Substitutions in a nanobody against a Roadblock/LAMTOR2 domain

The nanobody covers a helix face and the neighbouring strand and loop of a Roadblock/LAMTOR2 domain-containing protein from Thermaceae. Every structure and outcome here is a model's prediction, untested by experiment.

Target: MREFEAVLSNLVVEVGGLYAAALGGVDGLMIEGFSRAQAVDLESAVAEHAGLLRATRERYAATMSTPAIQEWLAVGDPIVGYVRPVSDEYFLLCVASPEVNLGQLRLKATQAADVLKGVLS

Starting nanobody: QVQLQESGGGLVQPGGSLRLSCAASGSTSNIKFMGWYRQVPGKERELVATINSDGDTNFADSARGRFTISRGNAKNTVYLQMNNLKPEDTAVYYCWSISGSKYGEDTWGQGTQVTVSS

Predicted complex (target, then binder):
């Protein structure tokens, strides 16, 4: 969908160090994606992160009485992964450089997620 | 297959103005964004301004309010109008574009020097 593509590509271009962004379902299906890094397989990344999101939700509900996950971040080298749920069924995945400004990424991803939620409803 | 050519750089005094131009050729129908980055020696390129195919613009904080970006009538040319220039704006300015849908491909111009000095 053109609205999804516009939101994702704007996000990737606006945030320095952001390599890719994708909208995925918690069932592992990628809805739309945009990447500046050809080595990133977005469909596979979405599928794997959907599994991680489901597992994280289960673990927090079971051990910390908090089933709602608002975001999570994996800081590695050479890749930072960021996930922000858009709804119960969808999430935004961001793949970035370790040098990314995390504050900017979180702010812009939150804004993008809000727009995506509106388009999905 | 996109090729970018900048022009308009030069030497200007603080407070002055300069207008950069960039002409795109080749497979231009697939361009999603055009704009400018700049680079000071020893530092990484940084975003200055972008314009997408719908005409929406975005600016780095350092440029917001002083710079404007626009497209020419044929949409193959973009302009960066730089006003109230400061010594810290001194850099090589690169025209930039990104093409494609799911997998974007960056293209860079050769760069044009902008020097702001009294």
């Amino acid at each position: 969908m053109r609205e999804f593509e516009a939101v994702l590509s704007n996000l990737v271009v606006e945030v320095g160090g952001l390599y890719a962004a994708a909208l995925g379902g918690v069932d592992g299906l990628m809805i739309e994606g945009f990447s500046r890094a050809q080595a990133v397989d977005l469909e596979s990344a979405v599928a794997e992160h959907a599994g991680l999101l489901r597992a994280t939700r289960e673990r927090y509900a079971a051990t910390m009485s908090t089933p709602a996950i608002q975001e999570w971040l994996a800081v590695g080298d050479p890749i930072v992964g960021y996930v922000r749920p858009v709804s119960d069924e969808y999430f935004l995945l961001c793949v970035a450089s370790p040098e990314v400004n995390l504050g900017q990424l979180r702010l812009k991803a939150t804004q993008a997620a809000d727009v995506l939620k509106g388009v999905l409803s | 297959q996109v090729q970018l050519q900048e022009s308009g750089g030069g030497l200007v005094q603080p407070g002055g103005s300069l207008r950069l131009s960039c002409a795109a050729s080749g497979s231009t129908s697939n361009i999603k964004f055009m704009g400018w980055y700049r680079q000071v020696p020893g530092k990484e390129r940084e975003l200055v301004a972008t314009i997408n195919s719908d005409g929406d613009t975005n600016f780095a904080d350092s440029a917001r309010g002083r710079f404007t970006i626009s497209r020419g009538n044929a949409k193959n040319t973009v302009y960066l109008q730089m006003n109230n220039l400061k010594p810290e704006d001194t850099a090589v300015y690169y025209c930039w574009s990104i093409s494609g849908s799911k997998y974007g491909e960056d293209t860079w111009g050769q760069g044009t020097q902008v020097t702001v000095s009294s």

Numbering is sequential along each chain, not by an antibody scheme. Each step alters the working design, the best so far, and is carried forward only if it improves on it. Residues belong to the nanobody unless assigned to the target.

1. In CDR2, Asn58 rests against the target's helical Glu14. Does N58R compromise predicted binding relative to the starting design? Prediction: no, it roughly matches it. Arg58 forms a salt bridge with target Glu14 and touches Asn10, while Asp54 pairs with target Arg2. Exposed charge pairs may barely repay the cost of shedding water.

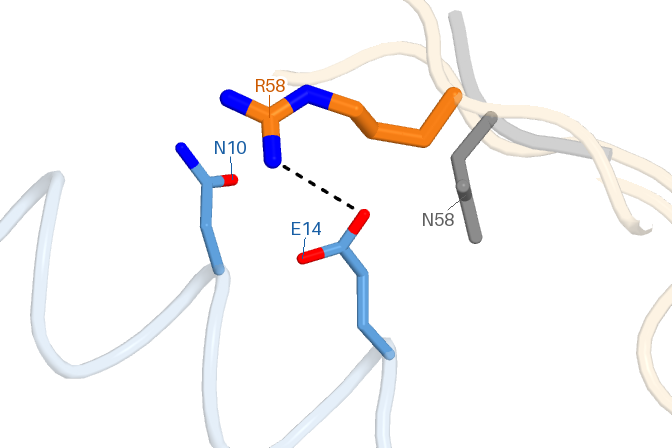
N58R beside target Asn10 and Glu14, with the old side chain gray, the new one orange and target residues blue. Dashes in these pictures mark polar contacts in a single prediction; the text counts only contacts that most of the models share.

2. In CDR3, Lys102 contacts target Met30 and Glu43, and Asp106 pairs with target Arg36. Tyr103 lies against target Ser35, whose backbone hydrogen-bonds to those of Lys102 and Gly104. Does K102P/Y103R/G104Y/D106E impair modelled binding? Prediction: yes, severely. No reliable pose emerges. Proline lacks a backbone NH and could disrupt the strand pairing, though any of the substitutions may contribute.

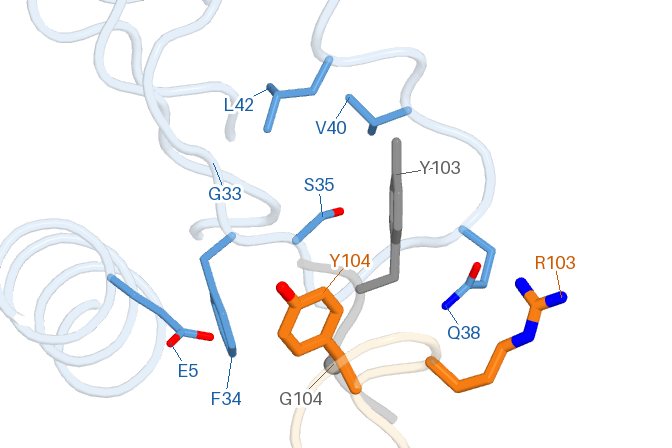
G104Y and Y103R near the target's Phe34, Ser35 and Gln38.

3. Asn58 touches target Glu14, and Asp106 balances target Arg36. What is the expected affinity change for N58S/D106F? Prediction: a large decrease, with no dependable placement. Phenylalanine cannot keep the salt bridge, a plausible cause that is not separated from the effect of serine.

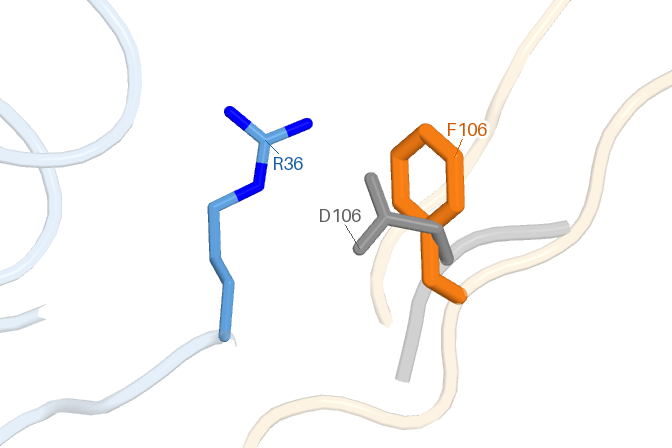
D106F by target Arg36, with the variant laid onto the earlier pose.

4. Trp96 of CDR3 covers target Val13, and Asn58 meets target Glu14. Does N58R/W96D undermine the working design's predicted binding? Prediction: yes. Arg58 bonds to target Asn10 and Glu14, and Asp96 pairs with target Arg36, but Lys102 loses its backbone bond to target Ser35. Since N58R alone is neutral, removing tryptophan's hydrophobic cover is the likelier cause.

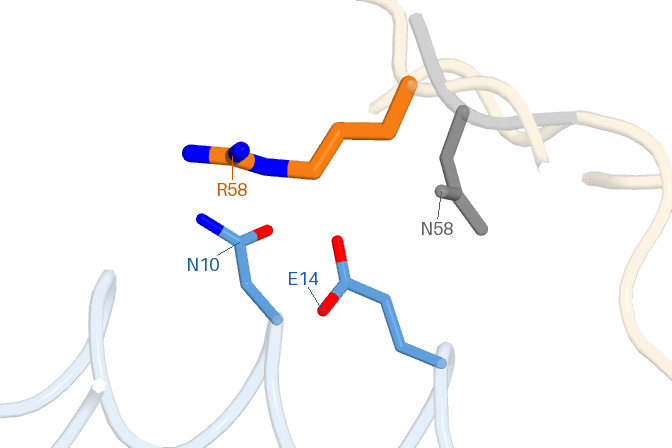
N58R with the target's Asn10 and Glu14.

5. Phe33 of CDR1 lies across target Ser9, Asn10 and Val13, while Ser53 of CDR2 has no steady partner. Asn58 and Tyr103 touch target Glu14 and Ser35, respectively. Is F33Y/S53N/N58R/Y103D a predicted improvement? Prediction: no, a long step backward. The complex is too uncertain to interpret. N58R is tolerated alone, so suspicion falls on the other three.

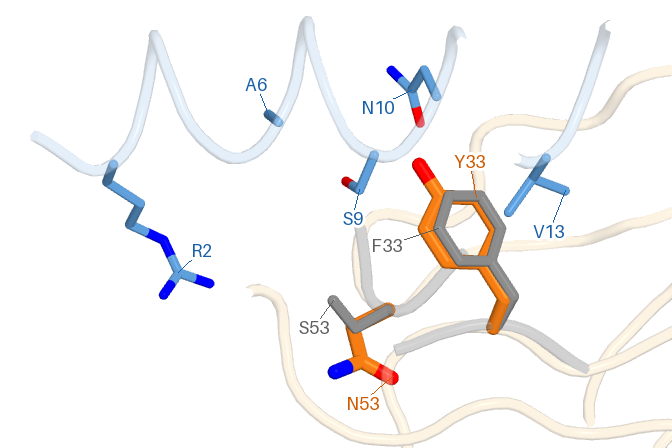
F33Y and S53N, overlaid on the earlier pose, near target Ser9, Asn10 and Val13.

6. Thr50 of CDR2 only grazes target Val13. Does T50L compromise modelled binding? Prediction: yes, it does. Leu50 makes fuller contact with that valine, so the contacts do not explain the loss. A larger side chain may crowd its neighbours.

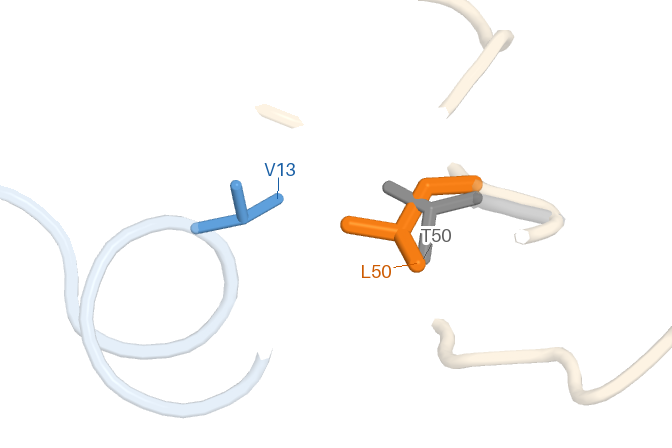
T50L next to target Val13.

7. Phe33 sits on the target helix, Ser53 is unengaged, and Tyr103 and Gly104 run alongside target Ser35. Does F33Y/S53K/Y103N/G104L impair predicted binding? Prediction: yes, greatly. The model cannot place the nanobody with confidence. Disturbing the helix and strand contacts together may be too much.

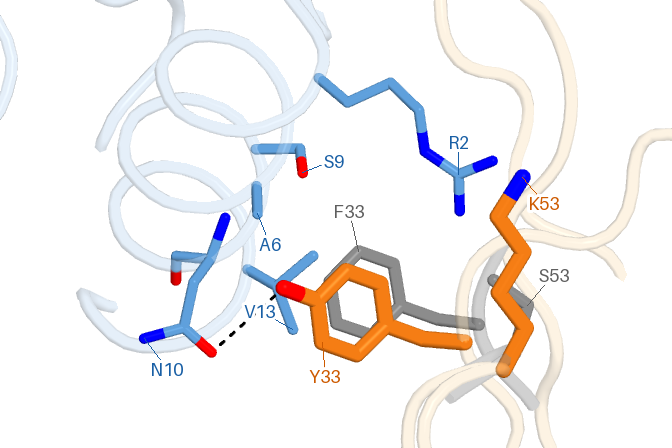
F33Y and S53K with target Arg2, Ala6, Ser9, Asn10 and Val13.

8. Gly104 bonds to target Ser35 through its backbone. What affinity change is expected from G104A? Prediction: none to speak of. Ala104 keeps the bond and its methyl group reaches target Phe34, but Lys32 loses contact with that ring, perhaps cancelling the gain.

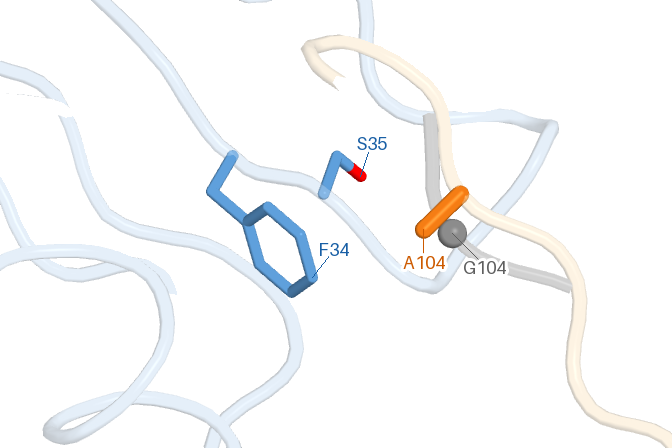
G104A beside target Phe34 and Ser35.

9. Lys32 of CDR1 pairs with target Glu5 and touches Phe34, which Gly100 of CDR3 just brushes. Asn58 meets target Glu14, and Asp106 meets target Arg36. Does K32A/N58L/G100S/D106G undermine modelled binding? Prediction: yes, heavily, leaving no trustworthy pose. Removing two salt-bridging side chains at once is a possible reason.

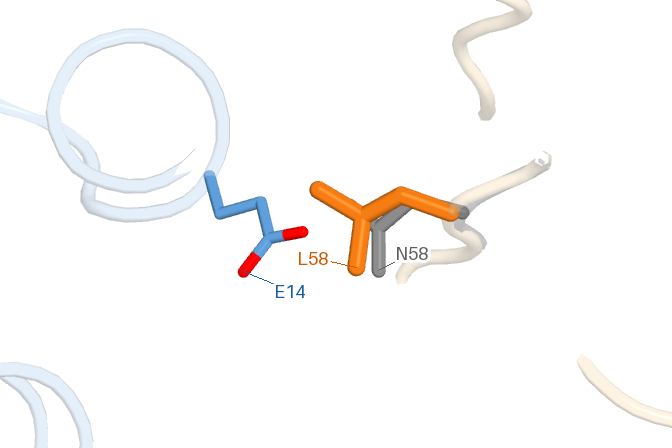
N58L near target Glu14, superposed on the earlier pose.

10. Lys102 contacts target Met30 and Glu43 and, like Gly104, bonds to the backbone of target Ser35. Is K102R/G104A a predicted improvement? Prediction: yes, and it becomes the working design. Both backbone bonds persist. Arg102 keeps target Met30 and adds Gly33 and a salt bridge to Glu32, while Ala104 touches target Phe34. G104A alone is neutral, so arginine's broad charged tip probably supplies the gain, possibly with alanine's help.

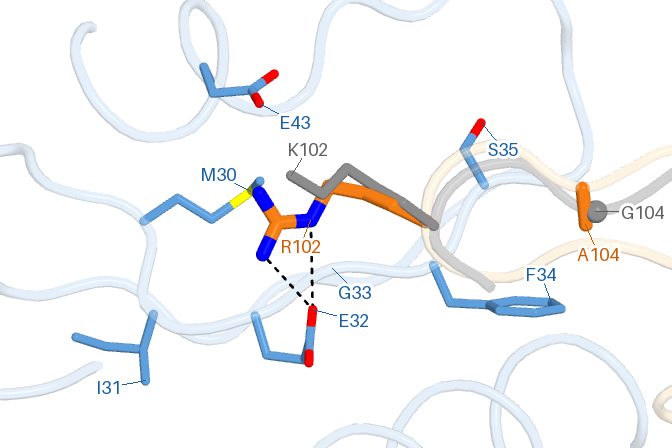
K102R and G104A along target Met30 to Ser35, with Glu43.

11. Asn58 still leans on target Glu14. Does N58Y compromise predicted binding? Prediction: no, it is an improvement and joins the working design. Tyr58 has the same partner. Its ring may cover the glutamate's carbon chain more fully, though the contacts alone do not establish why it helps.

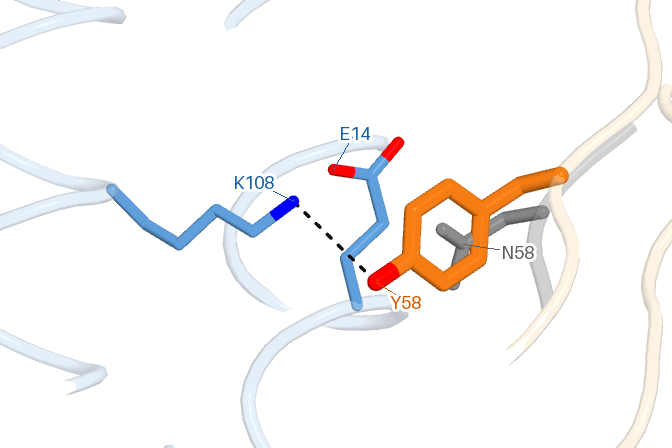
N58Y with target Glu14 and Lys108.

12. Tyr58 lies against target Glu14, and Ala104 meets target Phe34 and Ser35. Does Y58N/A104T impair modelled binding? Prediction: yes, it is impaired. Thr104 adds contacts with target Arg36 and Ala37, but Arg102 loses a salt bridge to target Glu43 and Tyr103 leaves target Leu42. Reversing step 11 could account for the decline, so threonine's own effect is unclear.

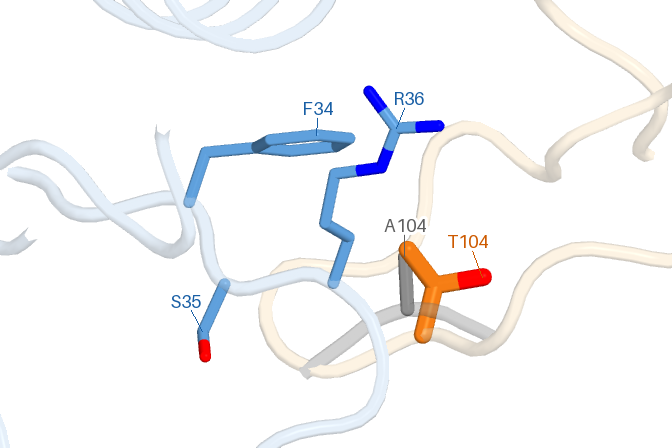
A104T among target Phe34, Ser35 and Arg36.

13. Phe33 covers target Ser9, Asn10 and Val13, and Ile98 of CDR3 touches target Phe34 and Arg36. What is the expected affinity change for F33K/I98W? Prediction: a steep decrease. The pose shifts. Lys33 hydrogen-bonds to target Ser9 and Asn10 but leaves Val13, Trp98 retains only target Phe34, and Arg102 parts from target Glu32. Lost hydrophobic cover or added bulk could be responsible.

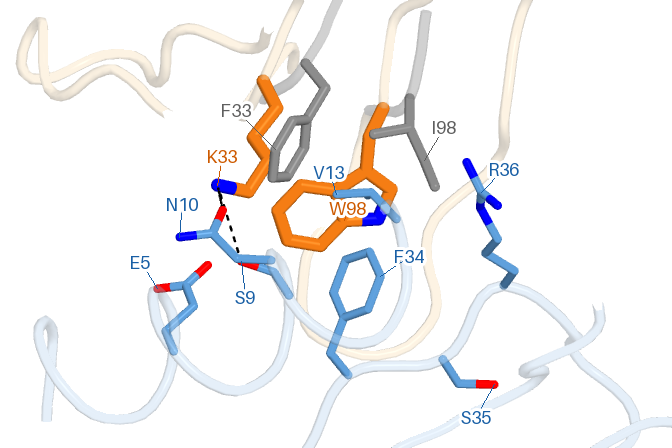
F33K and I98W near target Ser9, Asn10, Val13 and Phe34.

14. Phe33 and Tyr58 both rest on the target helix, the latter at its Glu14. Does F33N/Y58L undermine predicted binding? Prediction: yes, substantially. Leu58 keeps its partner, but Asn33 touches only target Val13. Framework Tyr37 loses its hydrogen bond to target Arg36, and Arg102 its bonds to target Glu32 and Ser35. The two rings may help seat the whole interface.

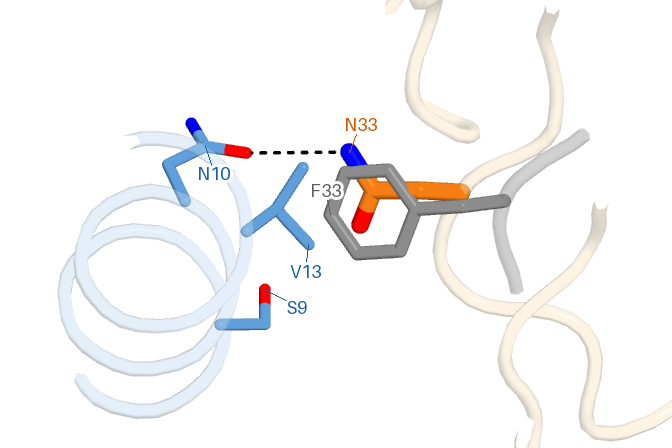
F33N facing target Ser9, Asn10 and Val13.

15. Ile98 contacts target Phe34 and Arg36, and Asp106 pairs with that arginine. Is I98Y/D106E a predicted improvement? Prediction: no, it falls far behind, without a credible pose. Glutamate preserves the charge, so a second bulky ring at position 98 is the stronger suspect.

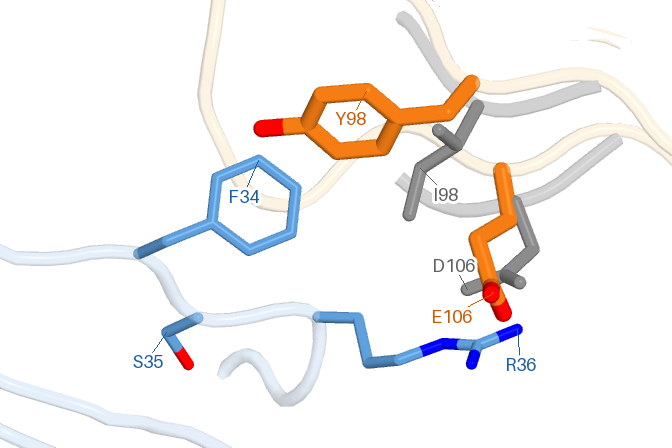
I98Y and D106E, placed on the earlier pose, by target Phe34, Ser35 and Arg36.

16. Phe33 spans target Ser9, Asn10 and Val13, and Tyr58 abuts target Glu14. Does F33L/Y58F compromise modelled binding? Prediction: yes, sharply. No convincing complex is found. Position 33 may need phenylalanine's shape as well as its hydrophobicity, but the missing hydroxyl at 58 could also matter.

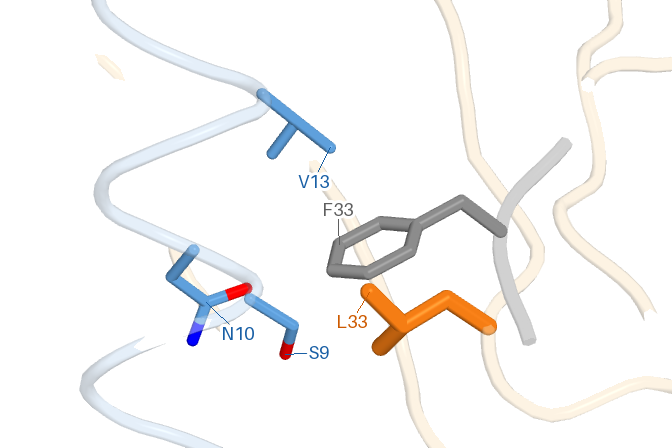
F33L with target Ser9, Asn10 and Val13.

17. Lys32 contacts target Glu5 and Phe34, which Ser101 of CDR3 scarcely reaches. Asp54 of CDR2 has no steady partner, and Asp106 pairs with target Arg36. Does K32L/D54Y/S101Y/D106E impair predicted binding? Prediction: no, it improves binding, and all four are kept. Leu32 retains both partners without the salt bridge, and Glu106 still pairs with target Arg36. Tyr54 covers target Arg2 and Ala6 and hydrogen-bonds to Glu5, while Tyr101 lies against and bonds to target Glu32. Asn52 and Asp56 gain hydrogen bonds to target Asn10. The tyrosines plausibly widen the interface, but no substitution is isolated.

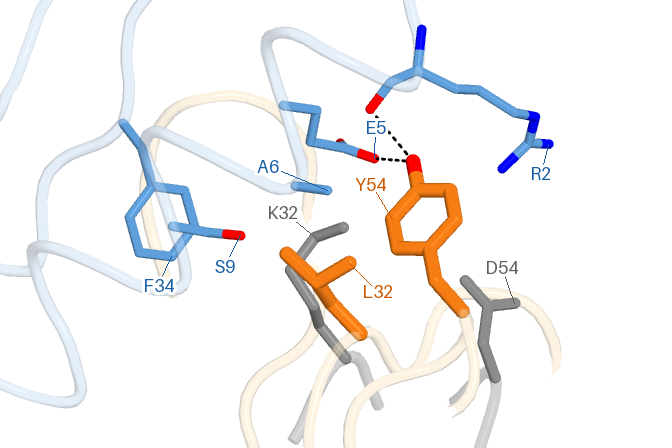
K32L and D54Y with target Arg2, Glu5, Ala6, Ser9 and Phe34.

The best design carries K32L/D54Y/N58Y/S101Y/K102R/G104A/D106E. It has a confidently modelled interface and is predicted to bind far better than the start.

Final nanobody: QVQLQESGGGLVQPGGSLRLSCAASGSTSNILFMGWYRQVPGKERELVATINSYGDTYFADSARGRFTISRGNAKNTVYLQMNNLKPEDTAVYYCWSISGYRYAEETWGQGTQVTVSS

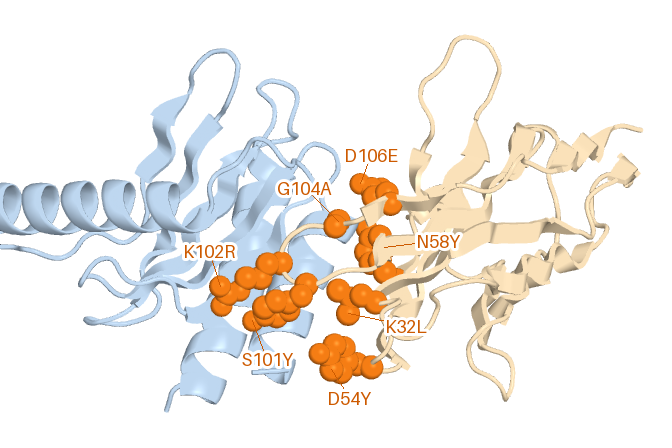
The final complex, with the target pale blue, the nanobody pale orange and the changed side chains as orange spheres.

On the target helix, the predictions favor aromatic cover: Phe33 and Trp96 over target Val13, Tyr58 against target Glu14 and, less certainly, Tyr54 near target Glu5. Along the strand, they favor backbone pairing of positions 102 and 104 with target Ser35, arginine at 102 for target Glu32 and Glu43, and a small residue at 104. The best design also sets Leu32 and Ile98 against target Phe34, Tyr101 against target Glu32, Tyr103 along the loop, and an acid at 106 opposite target Arg36.

The predictions disfavor leucine at 50 and trading Trp96 for a charge. Replacing Phe33 or Tyr103, enlarging Ile98 and removing the acid at 106 all accompany large predicted losses, though always alongside other substitutions. Throughout, an extra salt bridge or contact does not by itself ensure a predicted gain.